A tyrosine on one of the β-strands is the landmark of this site on the target, a lipoprotein. It lies alongside a histidine and a loop phenylalanine, and the starting design, a helical minibinder of 74 residues, lays its second and third helices across this surface.

Target: MKKFCLLLLAFSVNTFANTDKWNGTYHYYSSEELPGGNVVTIEFILTLTPKKCEYSIAGFQVDKSYICKVKEKNNELYFFKVQSGEKLGKVIFKKGKYYLYSDEVLDSKDNLFFKDKQ

Starting binder: SEELRQLLASAEALVREVDAGDFSRYIKDEVKAIRNFARHALREVEEEGGEVDPEVVAKHQRAAEQNRRLIDAQ

This is the structural model for those sequences.
Amino acid sequence: MKKFCLLLLAFSVNTFANTDKWNGTYHYYSSEELPGGNVVTIEFILTLTPKKCEYSIAGFQVDKSYICKVKEKNNELYFFKVQSGEKLGKVIFKKGKYYLYSDEVLDSKDNLFFKDKQ
Amino acid sequence: SEELRQLLASAEALVREVDAGDFSRYIKDEVKAIRNFARHALREVEEEGGEVDPEVVAKHQRAAEQNRRLIDAQ
């Protein structure tokens, strides 16, 4: 009985730690060459707390922000516009790093989503 | 990484110049994004034991060079 209860607590601790890994502020930097040779940079910011999800996009001719809601599935975090339910993107946690995937982000070898410390 | 340190120094200089001048919001936002990239990328490489795609670094270096030319041309 006592040994079995200790094993259950260990599983609970691991589950809780995985849930907390998403909270924080994340930055992605897109830098793309347009037709004609101009290079533009766009910053994508996701802010997650237990009470808030906010996603903003700022840079070349864009300034948008969304209040969002999240859904975790299989170690991936999906985020959606609150009002419409439209998918904004997802965050993948892999080998201790975070990666952003969104329709407004072109595929690259490294979609590294920089998470702020603390 | 000396490459990322040089990019950060260049981008910080661009930010100071555009903040002191009368530049469009587009240019201001662009140089700040480059600085923020360089800061995060340098931390990733030197403090987190990670890597940043060299192609992504090169794109940001080109963006910094383009903005330097725009700012100098007024």

All structures and effects here come from computer prediction, and none has been confirmed by experiment. Mutations are always in the binder, and each mutant is compared with the parent, meaning the best design up to that point.

Gln66→Trp probably makes no difference to binding. In helix 3, the glutamine rests against target Asn38 and hydrogen-bonds to the backbone of target Val39. Tryptophan keeps only the Asn38 contact, so its larger surface may just offset the lost bond. The parent stays.

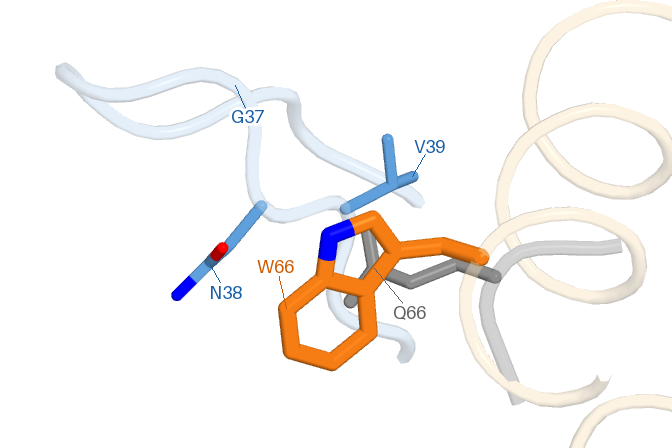
Gln66→Trp beside target Gly37, Asn38 and Val39, with the old side chain gray, the new one orange and target residues blue. Each close-up shows one of several predicted models, with close polar atoms joined by dashes; the text goes by what most predictions agree on, which may be fewer bonds.

The Glu30→Tyr + Ala63→Ser double substitution reduces predicted affinity and is dropped. Glu30, in helix 2, lies against target Val40 and Thr41 and hydrogen-bonds to the threonine, including its backbone. Tyrosine retains only Val40, while Ser63 in helix 3 touches target Val39 as alanine did. The lost bonds are a plausible cause, but either mutation could contribute.

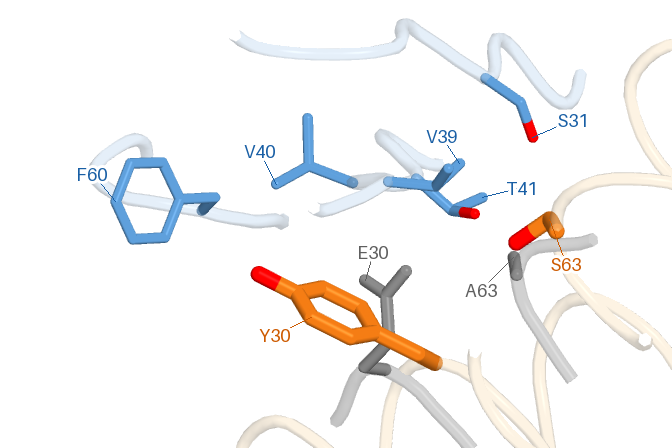
Glu30→Tyr + Ala63→Ser with target Ser31, Val39, Val40, Thr41 and Phe60.

Introducing Gln66→Ile is expected to raise binding substantially. Isoleucine gives up the backbone hydrogen bond and settles against target Glu33 and Val39. Binder Glu30 also reaches that valine, although binder His40 loses its hydrogen bond to the landmark, target Tyr29. Better nonpolar packing around Val39 seems to outweigh the losses in this setting, and the mutant becomes the parent.

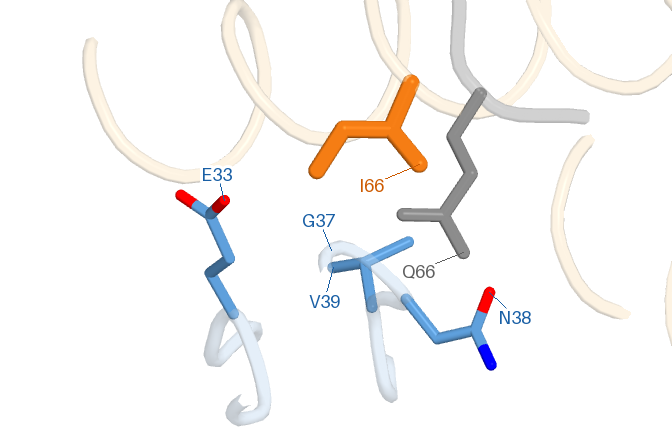
Gln66→Ile with target Glu33, Gly37, Asn38 and Val39.

Here's the takeaway for Glu44→Asp: predicted binding deteriorates sharply. Glu44, in helix 2, forms a salt bridge with target Lys97 and leans on target Leu112 and Phe114. Aspartate has the same charge but is one carbon shorter, perhaps too short for those contacts. No reliable pose emerges to check this, and Glu44 stays.

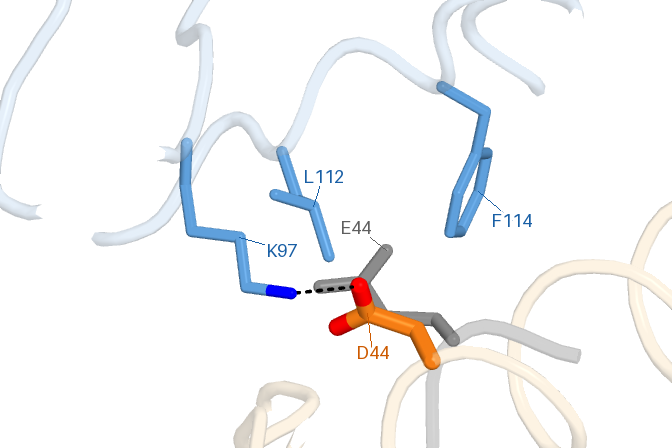
Glu44→Asp near target Lys97, Leu112 and Phe114.

Glu44→Leu probably impairs binding severely. Leucine might suit the nonpolar target Leu112 and Phe114, but it cannot pair with Lys97, and again the binder cannot be placed with confidence. This parent appears to need both the reach and the charge of glutamate, so it is kept.

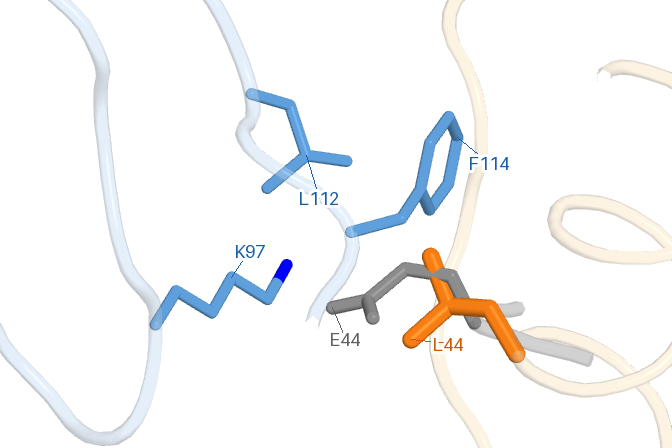
Glu44→Leu near target Lys97, Leu112 and Phe114.

The Glu48→Asp substitution is roughly neutral for predicted affinity. Further along helix 2, both acids form a salt bridge with target Lys117 and use their backbone to hydrogen-bond to target Lys97. Binder Arg43 gains a bond to the backbone of target Lys115, while binder Glu30 slips off Val39. Length seems unimportant here, and the parent is unchanged.

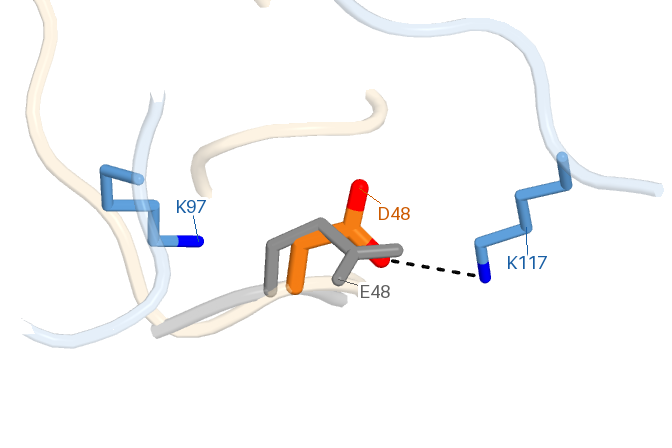
Glu48→Asp with target Lys97 and Lys117.

Introducing Ile27→Arg + Ile66→Gln should lower binding, and the pair is not kept. Position 27, in helix 2, has no consistent target contact with either side chain. Gln66 still touches target Val39 and bonds to the backbone of Gly37, but loses Glu33. Binder Arg62 also loses its salt bridge to that glutamate, and binder Glu30 leaves Val39. This fits the earlier gain from isoleucine, though an indirect effect of Arg27 is possible.

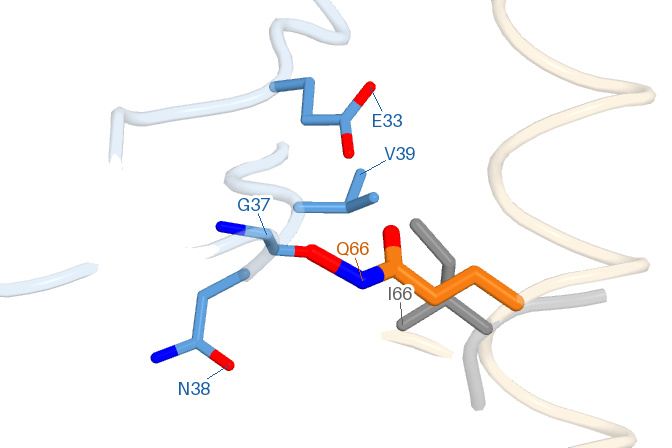
The Ile66→Gln mutation with target Glu33, Gly37, Asn38 and Val39.

For Ala33→Glu, the takeaway is that modelled binding falls steeply. This helix 2 alanine sits against target Thr41. The mutant has no dependable pose, but a longer, charged side chain could be both cramped there and repelled by nearby target Glu43. Alanine stays.

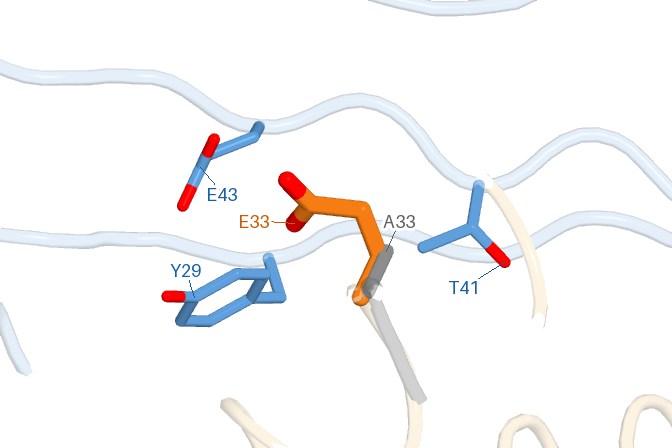
Ala33→Glu laid onto the parent's pose, near target Tyr29, Thr41 and Glu43.

Glu48→Lys probably weakens binding a great deal. The salt bridge to target Lys117 and the bond to Lys97 disappear, leaving a hydrogen bond to the backbone of target Lys115. Since aspartate is tolerated, the likely problem is positive charge among the target's lysines. Glu48 is retained.

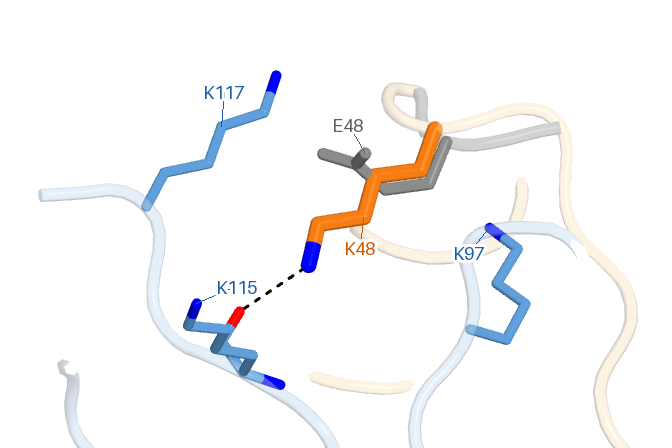
Glu48→Lys with target Lys97, Lys115 and Lys117.

The Val56→Glu substitution greatly reduces predicted affinity and is discarded. The helix 3 valine only grazes target Tyr29 and Ser108, and the mutant gives no trustworthy pose. Such light contacts don't explain the drop, though burying a charge could be costly.

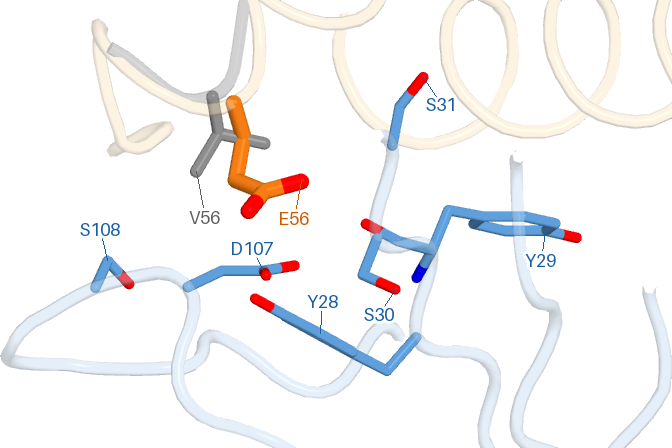
Val56→Glu laid onto the parent's pose, near target Tyr29, Ser31 and Ser108.

Introducing Asp29→Tyr + Glu44→Leu is predicted to raise binding, and both mutations enter the parent. Binder Asp29, in helix 2, has no lasting target contact, whereas the tyrosine lies over target Ala58, Gly59 and Asp63 and hydrogen-bonds to the aspartate. Binder Arg25 gains a salt bridge to the same Asp63, binder Tyr26 moves from target Phe60 to Gln61 and Val62, and binder Glu30 leaves Val39 and Val40. Leu44 keeps just target Phe114, without the Lys97 salt bridge.

Leu44 alone does very badly on the same parent, so the new tyrosine evidently makes the difference, perhaps by supplying an alternative anchor. Whether leucine helps in its company or is merely tolerated is unknown.

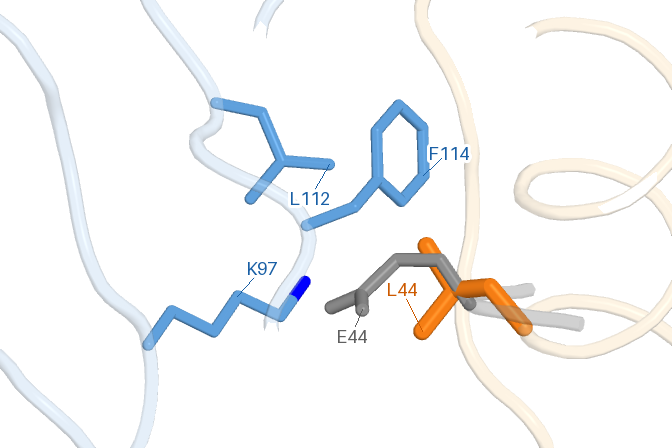
The Glu44→Leu mutation with target Lys97, Leu112 and Phe114.

The takeaway for Ala63→Leu + Ile66→Tyr is that computed binding deteriorates badly. Leu63 spreads from target Val39 onto Val40 and Thr41, while Tyr66 trades target Glu33 and Val39 for Asn38. Binder His60 gains a bond to target Ser31, but binder Glu30 loses target Gly59 and Phe60, and binder His40 stops packing against target Tyr29. Added bulk on helix 3 may displace helix 2, though the two mutations' effects can't be separated. Neither is kept.

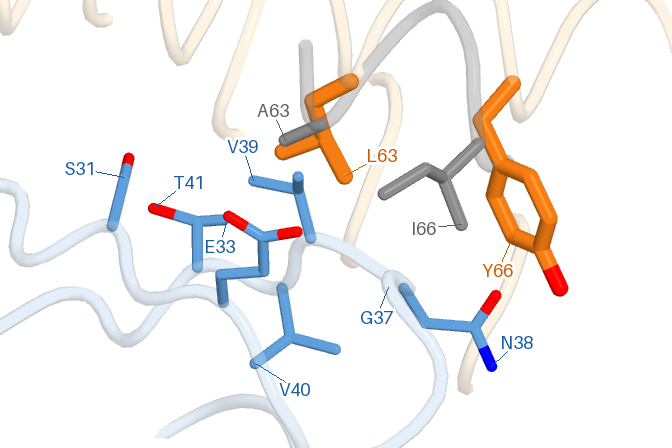
Ala63→Leu + Ile66→Tyr with target Glu33, Asn38, Val39, Val40 and Thr41.

Ala41→Phe probably impairs binding heavily. The helix 2 alanine just brushes target Phe114, while the ring meets both Phe114 and target Tyr29. Binder Glu30 and Ala33 gain contacts with target Thr41, but binder Tyr29 loses target Ala58, Glu30 loses Gly59, and binder Asn36 comes off the landmark tyrosine. The ring apparently makes room by shifting the helix, so alanine stays.

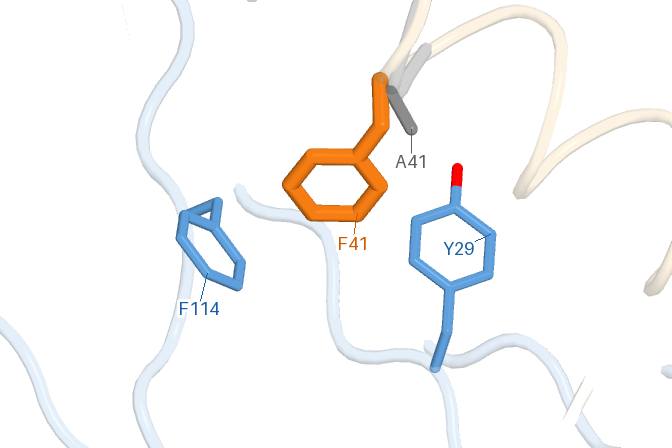
Ala41→Phe with target Tyr29 and Phe114, the parent laid onto the mutant's pose.

The Phe37→Tyr substitution sharply reduces expected affinity. This helix 2 phenylalanine nestles against target Tyr29 and Phe114. With no credible pose for the mutant, the reason is uncertain, but the added hydroxyl may lack room or a bonding partner among these rings. Phe37 is kept.

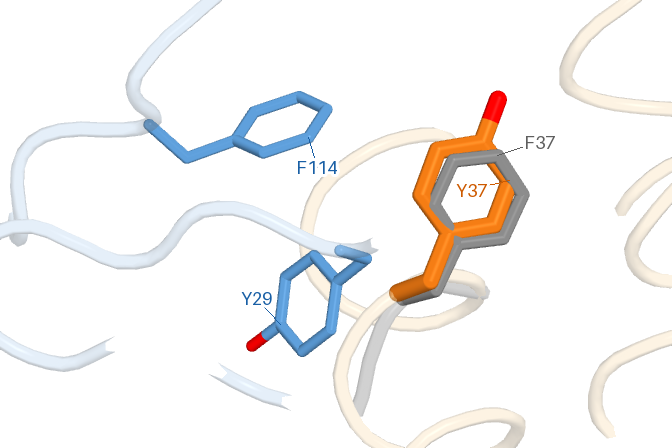
Phe37→Tyr laid onto the parent's pose, near target Tyr29 and Phe114.

Introducing Ala63→Thr is predicted to lower binding considerably, so it is dropped. Threonine keeps target Val39 and adds hydrogen bonds to target Ser31 and Thr41. Binder Ala33 meets target Glu43, while binder Glu30 loses Gly59. These contacts alone don't account for the fall. Still, every mutant with something larger than alanine here has lost ground, suggesting tight space, and β-branched threonine is also a poorer helix former.

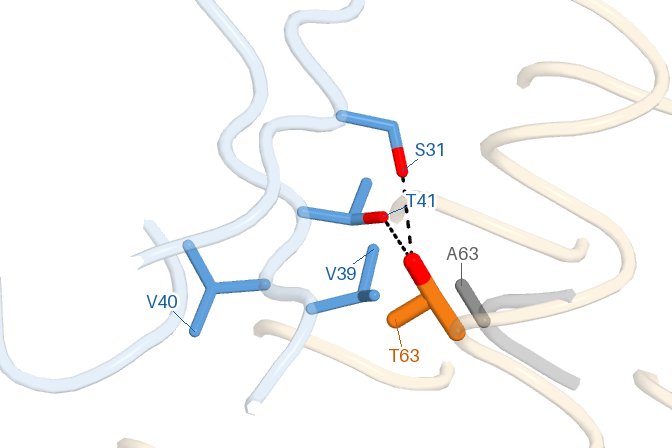
Ala63→Thr with target Ser31, Val39, Val40 and Thr41.

Here's the takeaway for Ile66→Gln: predicted binding improves, and the mutation is kept. In place of isoleucine's packing on target Glu33 and Val39, glutamine rests on Asn38 and hydrogen-bonds to the backbones of both Gly37 and Val39. Binder Arg62 also bonds to Gly37. Binder Glu30 swaps packing on target Thr41 for a hydrogen bond through its own backbone, and binder Ile34 now touches that threonine. Meanwhile, binder Phe37 loses target Phe114, and binder Lys59 loses a salt bridge to target Glu32.

This reverses the earlier preference at position 66. With binder Tyr29 and Leu44 present, the binder may sit so that the amide can engage the target backbone more fully.

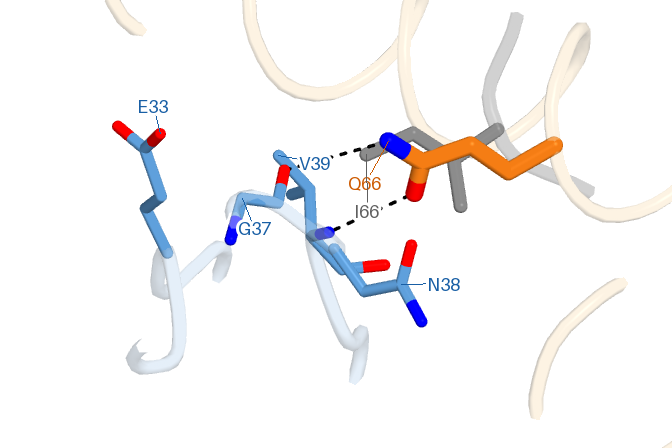
Ile66→Gln with target Glu33, Gly37, Asn38 and Val39.

That mutant is the best design overall, with a confidently modelled interface and far better predicted binding than the start. Since position 66 has returned to glutamine, it differs only by Asp29→Tyr + Glu44→Leu.

Final binder: SEELRQLLASAEALVREVDAGDFSRYIKYEVKAIRNFARHALRLVEEEGGEVDPEVVAKHQRAAEQNRRLIDAQ

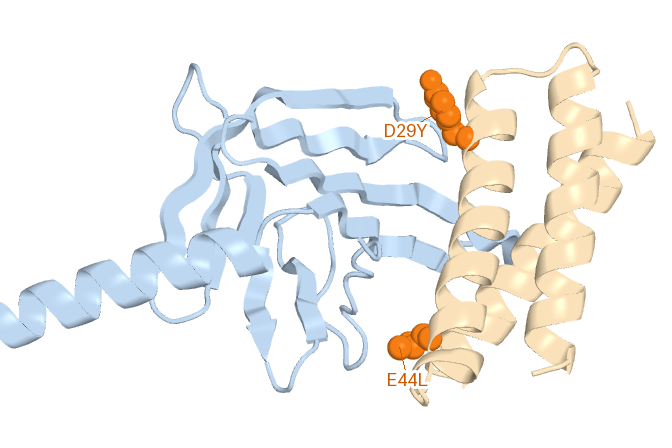
The final complex, with the target pale blue, the binder pale orange and side chains that differ from the start as orange spheres.

So what does this target want? The predictions favor a tyrosine at binder position 29 that covers target Ala58 and Gly59 and bonds to Asp63, with binder Arg25 alongside. Around target Tyr29 and Phe114, they favor keeping binder Phe37 and His40, although the histidine was never varied. Binder Glu30 supplies hydrogen bonds to target Thr41, and position 48 needs an acid, of either length, facing target Lys117.

Two positions depend on context. Binder position 44 needs glutamate when position 29 is aspartate, but accepts leucine with the tyrosine. Position 66 prefers isoleucine in the first setting and glutamine in the second.

The predictions also favor leaving alanine at binder positions 33, 41 and 63, and valine at 56. They argue against acids at 33 or 56, lysine at 48, a hydroxyl on the ring at 37, and extra bulk at 41 or 63, even when that bulk makes new contacts.